# Mutations at the interface between a nanobody and ThiS

The target was the thiamine biosynthesis protein ThiS from Epsilonproteobacteria.

Target sequence: MLVCDGVNGMKKVWINGEEREFLDALTLLEMIESLGIMEKVMAAAVNTQIIKQAEWGAFIPKAGDRIELLQFVGGGER

Starting nanobody, numbered sequentially along the chain: EVQLVESGGGVVQPGGSLRLSCAASGSTFTIRYSAWYRQAPGKQRELVALITSRGTTRSADSVKGRFTISRVNAKDTVYLQMNSLRPEDTALYYCYMALYIRGRYRGYWGQGTLVTVSS

In silico complex, binder last:
Amino acid sequence: MLVCDGVNGMKKVWINGEEREFLDALTLLEMIESLGIMEKVMAAAVNTQIIKQAEWGAFIPKAGDRIELLQFVGGGER
Amino acid sequence: EVQLVESGGGVVQPGGSLRLSCAASGSTFTIRYSAWYRQAPGKQRELVALITSRGTTRSADSVKGRFTISRVNAKDTVYLQMNSLRPEDTALYYCYMALYIRGRYRGYWGQGTLVTVSS
Repeated sequence: MLVCDGVNGMKKVWINGEEREFLDALTLLEMIESLGIMEKVMAAAVNTQIIKQAEWGAFIPKAGDRIELLQFVGGGER
Repeated sequence: EVQLVESGGGVVQPGGSLRLSCAASGSTFTIRYSAWYRQAPGKQRELVALITSRGTTRSADSVKGRFTISRVNAKDTVYLQMNSLRPEDTALYYCYMALYIRGRYRGYWGQGTLVTVSS
């Protein structure tokens, strides 16, 4: 039973298999927006559970959560 | 090297106001989001207010209607306007910024500025 936070007020989560650190209070919507990919993300899952886009602003991921973001990459990447 | 410089803390009577400032300097960056957290003695650091890259703000219930976060992008500065201060607002206030620098996402904390509300 471990809480994986590296600094008081921070949490670590996994985004598409890469560990990243965010403020503990950030919602899923705020995390996606902070990554600069808001308009590219089609779907989000947290610990294999799909979180509907309408719920992203109310969902606060916990330390250690595994977040999978499905993005469009074919037309938007340089 | 990026530095966050906080200012504006001090001693104030209940019902008073303070404005905290947090300025980022040292490199070319994009601010992805900014927040103010606070920590009172014996308590965990808690969110006070957050402003996103798009300018959307969110505040803790305990400070809604009294505290306002804002940003001046030209100065790379985030502010916390604190009105109607109460003794329970006494805490060390920390600025946080998530910055994007040369393709890397990094978070930075200030060293904190003390706010004391007492008669």

Nothing was measured in the laboratory, and all structures and effects on binding are computational predictions.

## CDR3 and the target's strands

Tyr96His left the nanobody a much weaker predicted binder than its parent, the starting design. Tyr96, in the binder's CDR3, had rested against Met10 and Leu23, hydrophobic residues on the target's strands. With histidine there, the complex could not be modelled reliably. The smaller, more polar imidazole ring probably covered this nonpolar patch poorly, and tyrosine was retained.

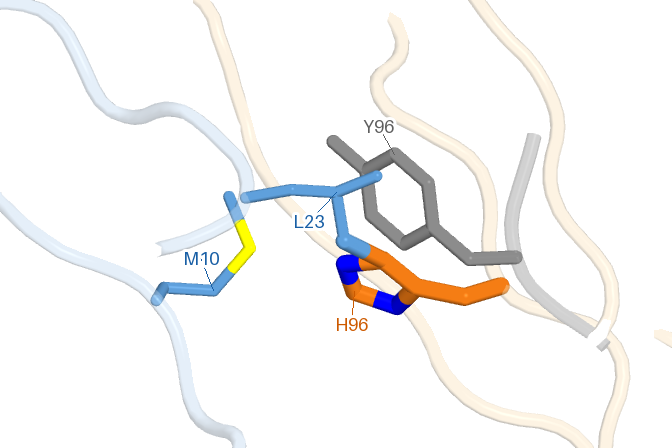
Tyr96His is shown with target Met10 and Leu23, with the old side chain in gray, the new one in orange and target residues in blue, as in all the close-ups. These views use one predicted model apiece and draw its polar contacts as dashes; the text counts only contacts that most of the models share.

The Tyr105Asp mutant was predicted to bind ThiS better than the parent. In CDR3, the tyrosine had lain against Ser34 of a target helix, whereas the aspartate formed a salt bridge with Arg20 on a strand. Binder Tyr33 also gained contact with target Phe22, and binder Leu50 with target Leu26 and Glu30. In exchange, binder Arg32 lost its hydrogen bond to the Ser34 backbone, and binder Tyr37 lost its contact with Gly9 and its hydrogen bond to Asp24. The charge pair may have helped, but its contribution could not be separated from these shifts. This mutant became the parent.

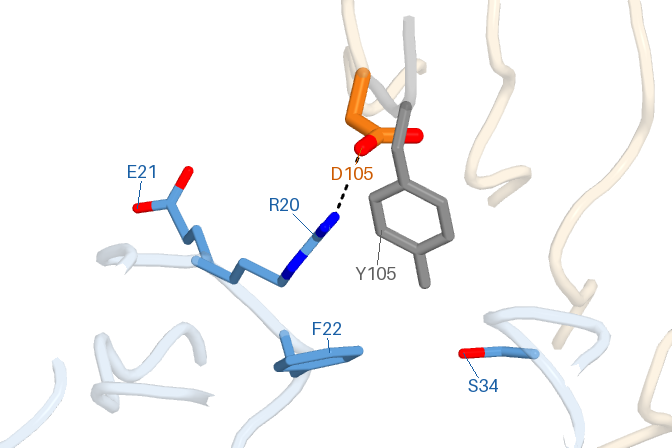
Tyr105Asp is shown with target Arg20, Glu21, Phe22 and Ser34.

Introduced into this new parent, Tyr96Gly was a severe setback for predicted binding, and it was discarded. Glycine removed the entire side chain that had met target Met10 and Leu23, and no dependable binding arrangement emerged. The loss of hydrophobic contact was a likely cause, although the added backbone flexibility could also have unsettled the base of CDR3.

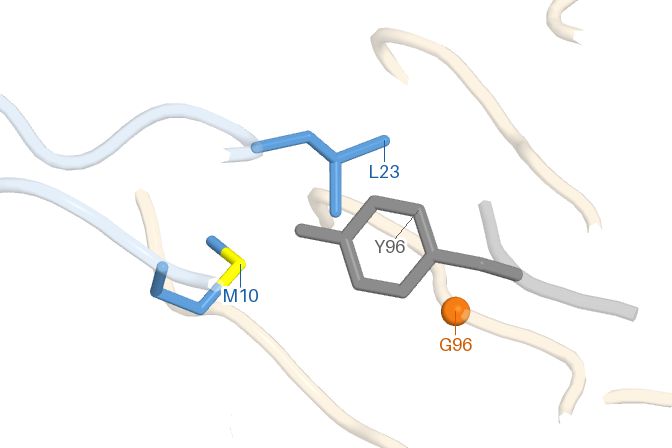
Tyr96Gly is shown with target Met10 and Leu23.

## CDR1, CDR2 and the helical surface

The binder with Tyr33Arg fell far short of the parent in the predictions and was not kept. Tyr33, in CDR1, had touched target Phe22, Leu23, Leu26 and Ser34 and made a hydrogen bond to the Leu23 backbone. The arginine mutant could not be placed on the target with any certainty. Because these surroundings were largely nonpolar, the cost of burying a charged guanidinium group offered a plausible explanation.

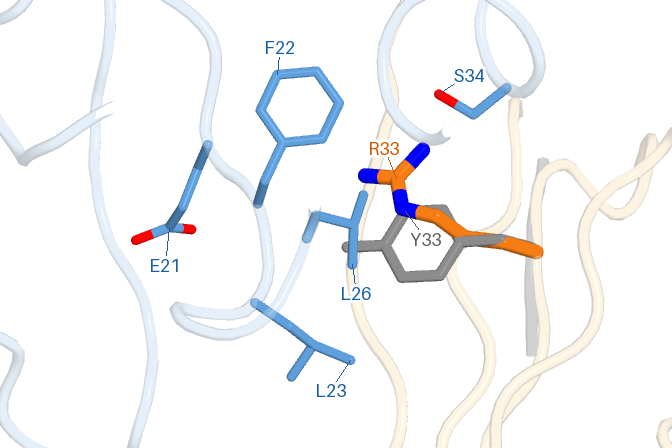
The Tyr33Arg mutant is laid onto the parent's pose, with target Glu21, Phe22, Leu23, Leu26 and Ser34.

With Arg32Tyr, predicted affinity for the target worsened, and the parent was unchanged. Arg32, also in CDR1, had leaned on target Ser34, while the tyrosine only grazed Ser34 and Arg20. The stiff ring may have fitted less easily than the flexible arginine. The mutation also removed a positive charge near a helix bearing the target's acidic Glu30 and Glu33.

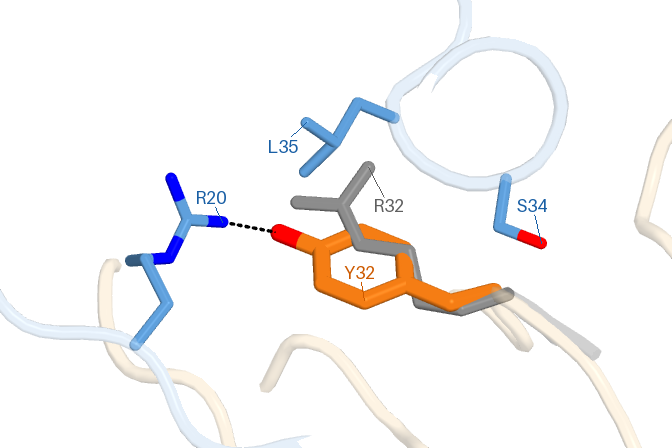
Arg32Tyr is shown with target Arg20, Ser34 and Leu35.

Thr52Met made the nanobody a stronger predicted binder. In CDR2, Thr52 had contacted target Glu30 and Glu33 and formed a hydrogen bond with the latter, whereas methionine kept only the Glu30 contact. In the binder's framework, Tyr37 made hydrogen bonds to target Asp24 and the Ala25 backbone, and Arg45 came against Asn8. Contacts were lost between binder Arg32 and Ser34, binder Tyr33 and Phe22, and binder Leu50 and Leu26.

The local contacts alone did not explain the gain. A flexible, nonpolar side chain can lie along the aliphatic part of a glutamate, and here it may have let the framework settle more favorably. Met52 was carried forward alongside Asp105.

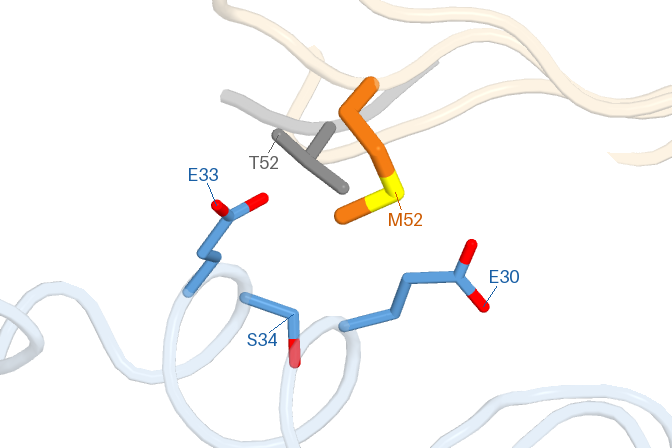
Thr52Met is shown with target Glu30, Glu33 and Ser34.

The Tyr33Leu mutant was a better binder than the parent in the models. The tyrosine had spanned target Leu23, Leu26 and Ser34, while leucine touched only Leu26. Its neighbors in the binder, however, engaged the helix more fully: Arg32 regained Ser34, and Met52 extended to Glu33 and Ser34. A less bulky side chain may have allowed this closer approach while preserving the hydrophobic character that arginine had lacked. The mutant, carrying Tyr33Leu/Thr52Met/Tyr105Asp, became the parent.

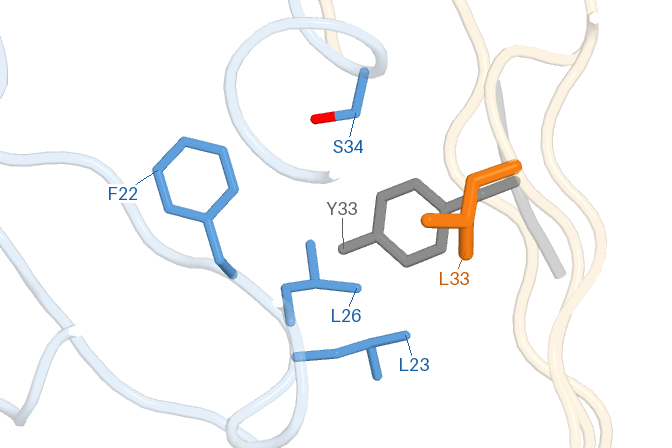
Tyr33Leu is shown with target Phe22, Leu23, Leu26 and Ser34.

## Polar and charged positions in CDR3

Arg102Asp was an essentially neutral change for predicted binding and was not adopted. Neither residue at this CDR3 position made lasting contact with ThiS, which probably explained why even a reversal of charge was tolerated. Elsewhere, binder Arg54 switched its salt bridge from target Glu39 to Glu33.

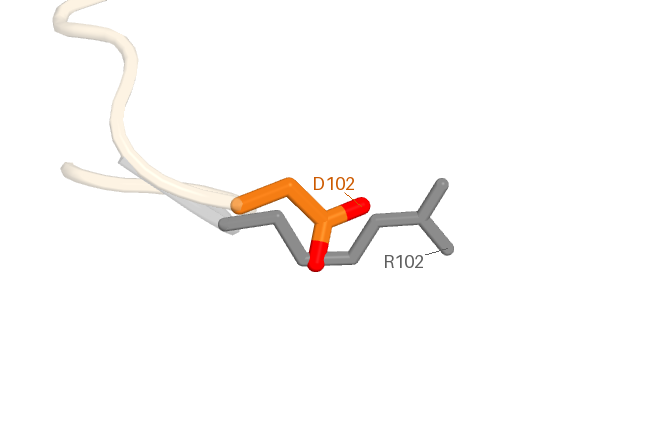
Arg102Asp is shown, with no target residue near enough to be drawn.

The binder with Asp105Ser roughly matched the parent in predicted affinity, so aspartate stayed. The salt bridge to target Arg20 gave way to a hydrogen bond from the binder's backbone to that residue, and the serine also formed a hydrogen bond with the Ser34 backbone and touched Leu35. Binder Arg32 and Ser53 gained a salt bridge and a hydrogen bond, respectively, with target Glu33, and binder Leu33 reached Glu30. Meanwhile, binder Met52 lost Ser34 and binder Arg54 lost Glu39. The charge pair at position 105 thus appeared replaceable by other interactions.

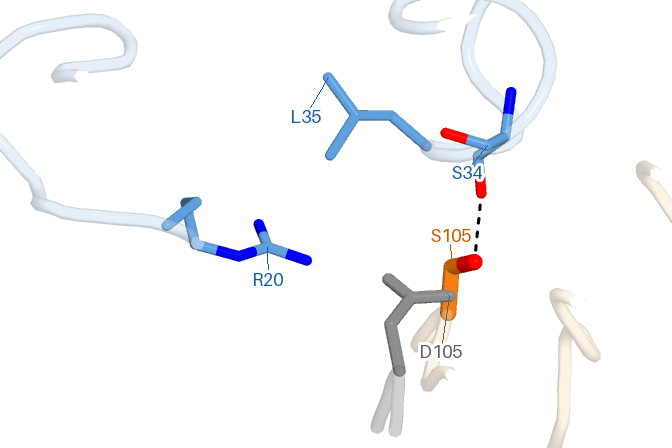
Asp105Ser is shown with target Arg20, Ser34 and Leu35.

## Side chains around target Glu30, Glu33 and Ser34

Predicted affinity declined with Met52Tyr, and methionine was retained. Met52 had stretched across target Glu30, Glu33 and Ser34. Tyrosine touched both glutamates and added a hydrogen bond to Glu30, but no longer reached Ser34. Binder Arg32 picked up target Gly36, and binder Leu33 picked up Ser34. Both threonine and tyrosine had now offered a hydrogen bond from this position and fared worse than methionine, suggesting that a pliable nonpolar fit along the helix mattered more.

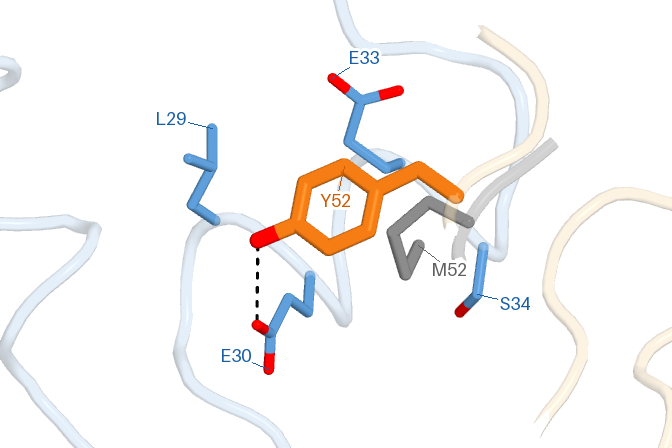
Met52Tyr is shown with target Leu29, Glu30, Glu33 and Ser34.

Arg32Trp left the nanobody a weaker binder in the predictions and was set aside. The tryptophan preserved the arginine's contact with target Ser34 and extended to Gly36, in the loop beyond the helix. These contacts did not account for the decline. As with tyrosine, the loss of charge or flexibility may have outweighed the larger surface of the ring.

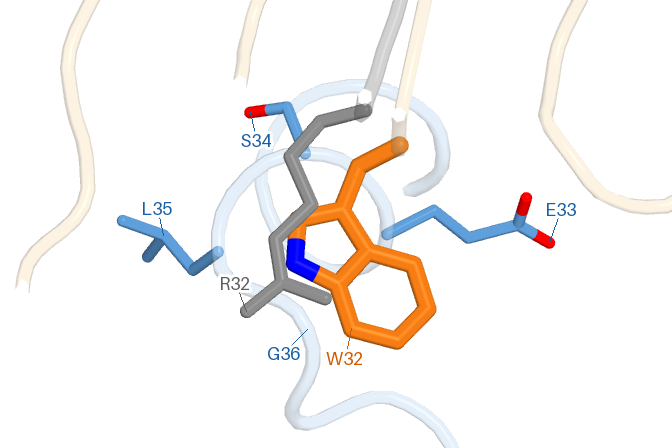
Arg32Trp is shown with target Glu33, Ser34, Leu35 and Gly36.

The Ser53Ala mutant was predicted to be about as good a binder as the parent, which it did not replace. Neither serine nor alanine at this CDR2 position engaged ThiS consistently, so the hydroxyl group appeared dispensable. The adjacent Arg54 gained contact and a salt bridge with target Glu33, without an evident net benefit.

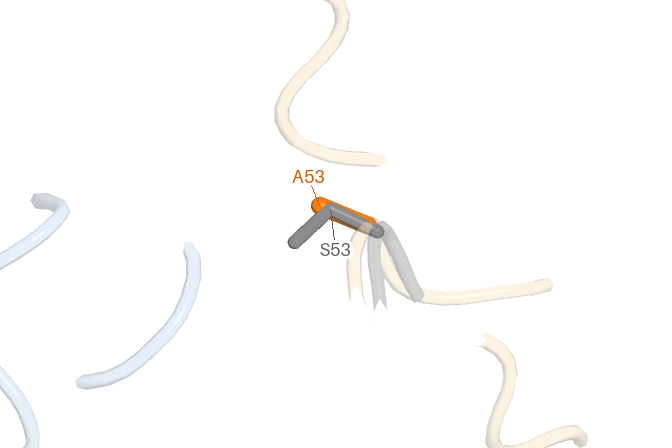
Ser53Ala is shown, with no target residue lying within drawing range.

Introduced into the same parent, Leu33Met made little difference to predicted binding, and leucine was kept. The methionine lay against target Leu23 instead of Leu26, and binder Met52 lost its contact with Ser34. Position 33 therefore seemed to accept a medium-sized hydrophobic side chain resting on either of these target leucines.

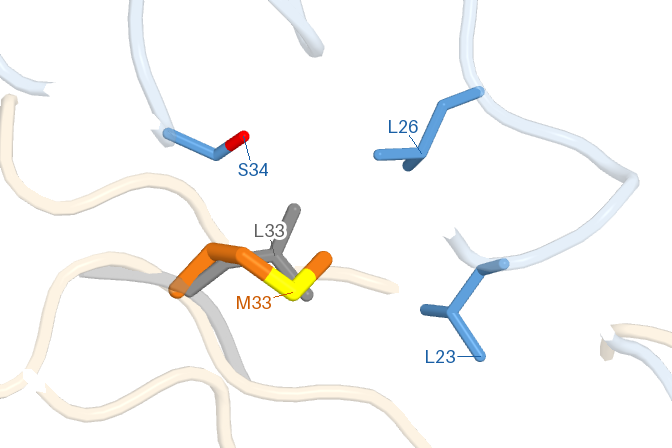
Leu33Met is shown with target Leu23, Leu26 and Ser34.

The binder with Arg32Thr underperformed the parent in the models and was rejected. Threonine maintained the contact with target Ser34 and added a hydrogen bond to its backbone. Binder Leu33, Tyr100 and Asp105 gained contacts with target Ser34, Gly36 and Leu35, respectively, while binder Met52 lost Ser34 and binder Arg54 lost its salt bridge to Glu39.

Since a small residue had now fared worse, as the aromatic ones had, bulk alone could not explain the preference for arginine. All three replacements lacked its positive charge. Attraction to the acidic helix was therefore a reasonable inference, although Arg32 formed no salt bridge in the parent.

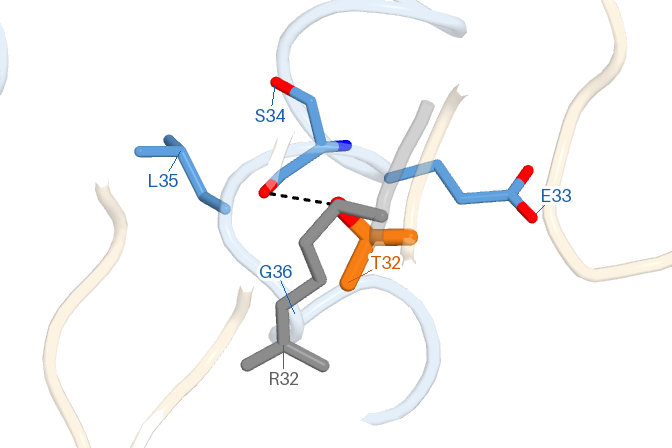
Arg32Thr is shown with target Glu33, Ser34, Leu35 and Gly36.

## CDR3 and CDR2 along the strands and helix

With Asp105Tyr, predicted affinity was approximately maintained, and the parent kept its aspartate. The restored tyrosine gave up the salt bridge to target Arg20, lay against Phe22 and Ser34, and made a hydrogen bond to Ser34. Binder Arg32 also formed hydrogen bonds to the backbone of Ser34 and Leu35. Aspartate had been favored over tyrosine in the starting design, so its advantage appeared to depend on context and was no longer evident with Leu33 and Met52 present.

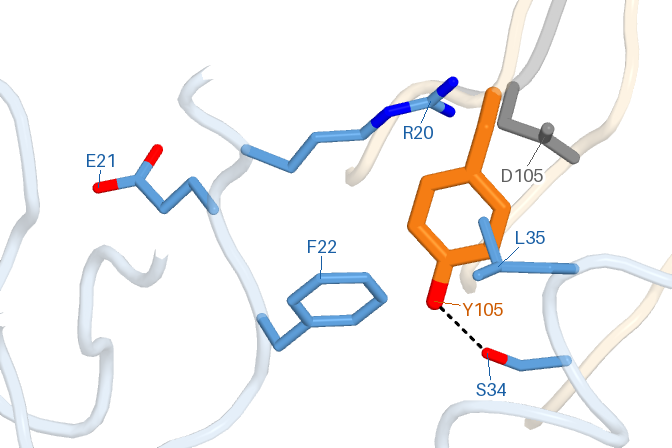
Asp105Tyr is shown with target Arg20, Glu21, Phe22, Ser34 and Leu35.

Tyr96Met left the nanobody a far weaker predicted binder and was not taken further. Where tyrosine had covered target Met10 and Leu23, methionine yielded no trustworthy model of the complex. Hydrophobicity alone thus seemed insufficient, and the patch probably called for the broad, rigid face of an aromatic ring.

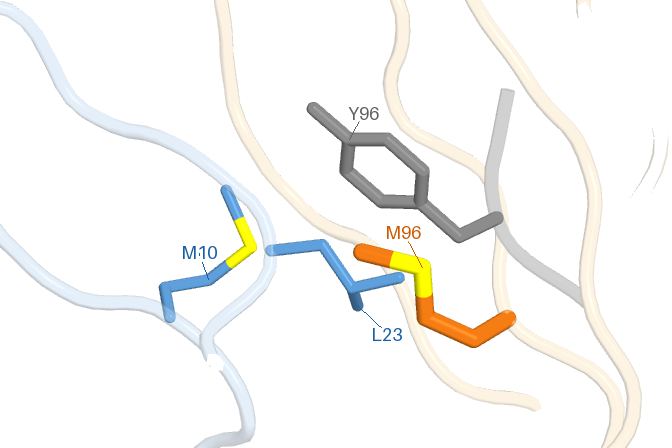
Tyr96Met is shown with target Met10 and Leu23.

The Leu50Arg mutant was predicted to bind much worse than the parent and was also dropped. Leu50, in CDR2, had rested against target Glu30, and with arginine the binder's position on ThiS became uncertain. A nearby glutamate might seem to invite a positive charge, but binder Arg58 already paired with Glu30. Another long, charged side chain may have crowded the site or been buried without a suitable partner.

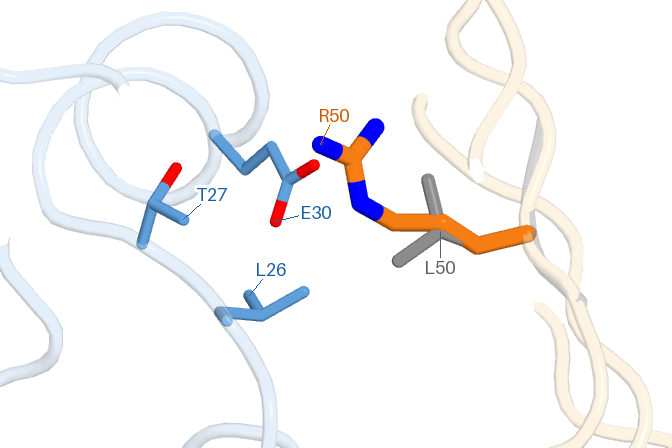
The Leu50Arg mutant is superposed on the parent's pose, with target Leu26, Thr27 and Glu30.

Tyr96Trp was a setback for predicted binding, though a milder one than the other mutations at this position, and tyrosine remained. Tryptophan kept the contact with target Leu23 but lost Met10. Binder Asp105 lost its salt bridge to Arg20, and binder Met52 lost Ser34. New contacts from binder Arg32 to Gly36 and binder Leu33 to Glu30, and a hydrogen bond from binder Ser53 to Glu33, did not compensate. A large aromatic ring seemed able to sustain the complex, but the indole probably fitted the patch less closely than tyrosine did.

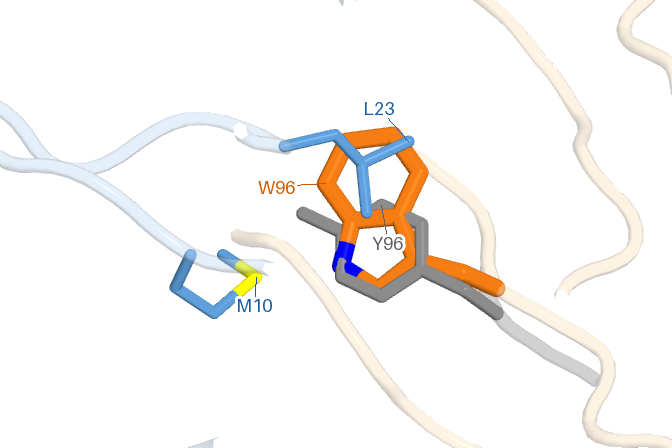
Tyr96Trp is shown with target Met10 and Leu23.

## The interface as a whole

The best design was Tyr33Leu/Thr52Met/Tyr105Asp. It was predicted to bind far better than the starting nanobody, and its interface was modelled with confidence.

Final sequence: EVQLVESGGGVVQPGGSLRLSCAASGSTFTIRLSAWYRQAPGKQRELVALIMSRGTTRSADSVKGRFTISRVNAKDTVYLQMNSLRPEDTALYYCYMALYIRGRDRGYWGQGTLVTVSS

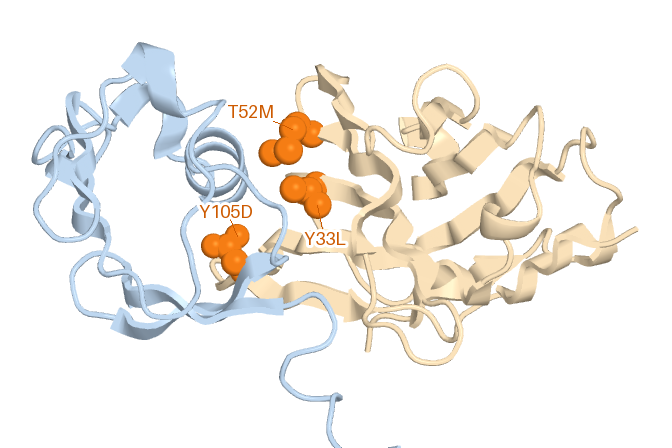
The whole final complex is shown with the target in pale blue, the binder in pale orange and the side chains that differ from the start as orange spheres.

The predictions favored, above all, covering target Met10 and Leu23 with aromatic side chains. Binder Tyr96 shared this patch with Trp109 and was preferred to every replacement tried. Around it, binder Tyr37 touched Gly9 and Leu23 and made hydrogen bonds to Asp24 and the Ala25 backbone, Gln39 and Arg45 held Asn8, and Leu47 rested on Ala25. In CDR2, Arg58 bonded to the Ala25 backbone and paired with Glu30, while Arg54 paired with Glu39. Apart from Tyr96, these residues were never mutated, so their importance was inferred from contacts alone.

Beside the helix, the models favored medium-sized nonpolar side chains: leucine or methionine at binder position 33 against target Leu26 or Leu23, leucine at 50 against Glu30, and methionine at 52 across Glu30, Glu33 and Ser34. Arginine was preferred at 32, next to target Ser34. Position 105 accepted aspartate, serine or tyrosine in the final background, and positions 53 and 102 tolerated the mutations tried.

The changes to avoid, on these predictions, were replacing Tyr96, placing arginine at 33 or 50, exchanging Arg32 for an uncharged residue, and giving up the nonpolar fit of Met52 for a hydrogen bond.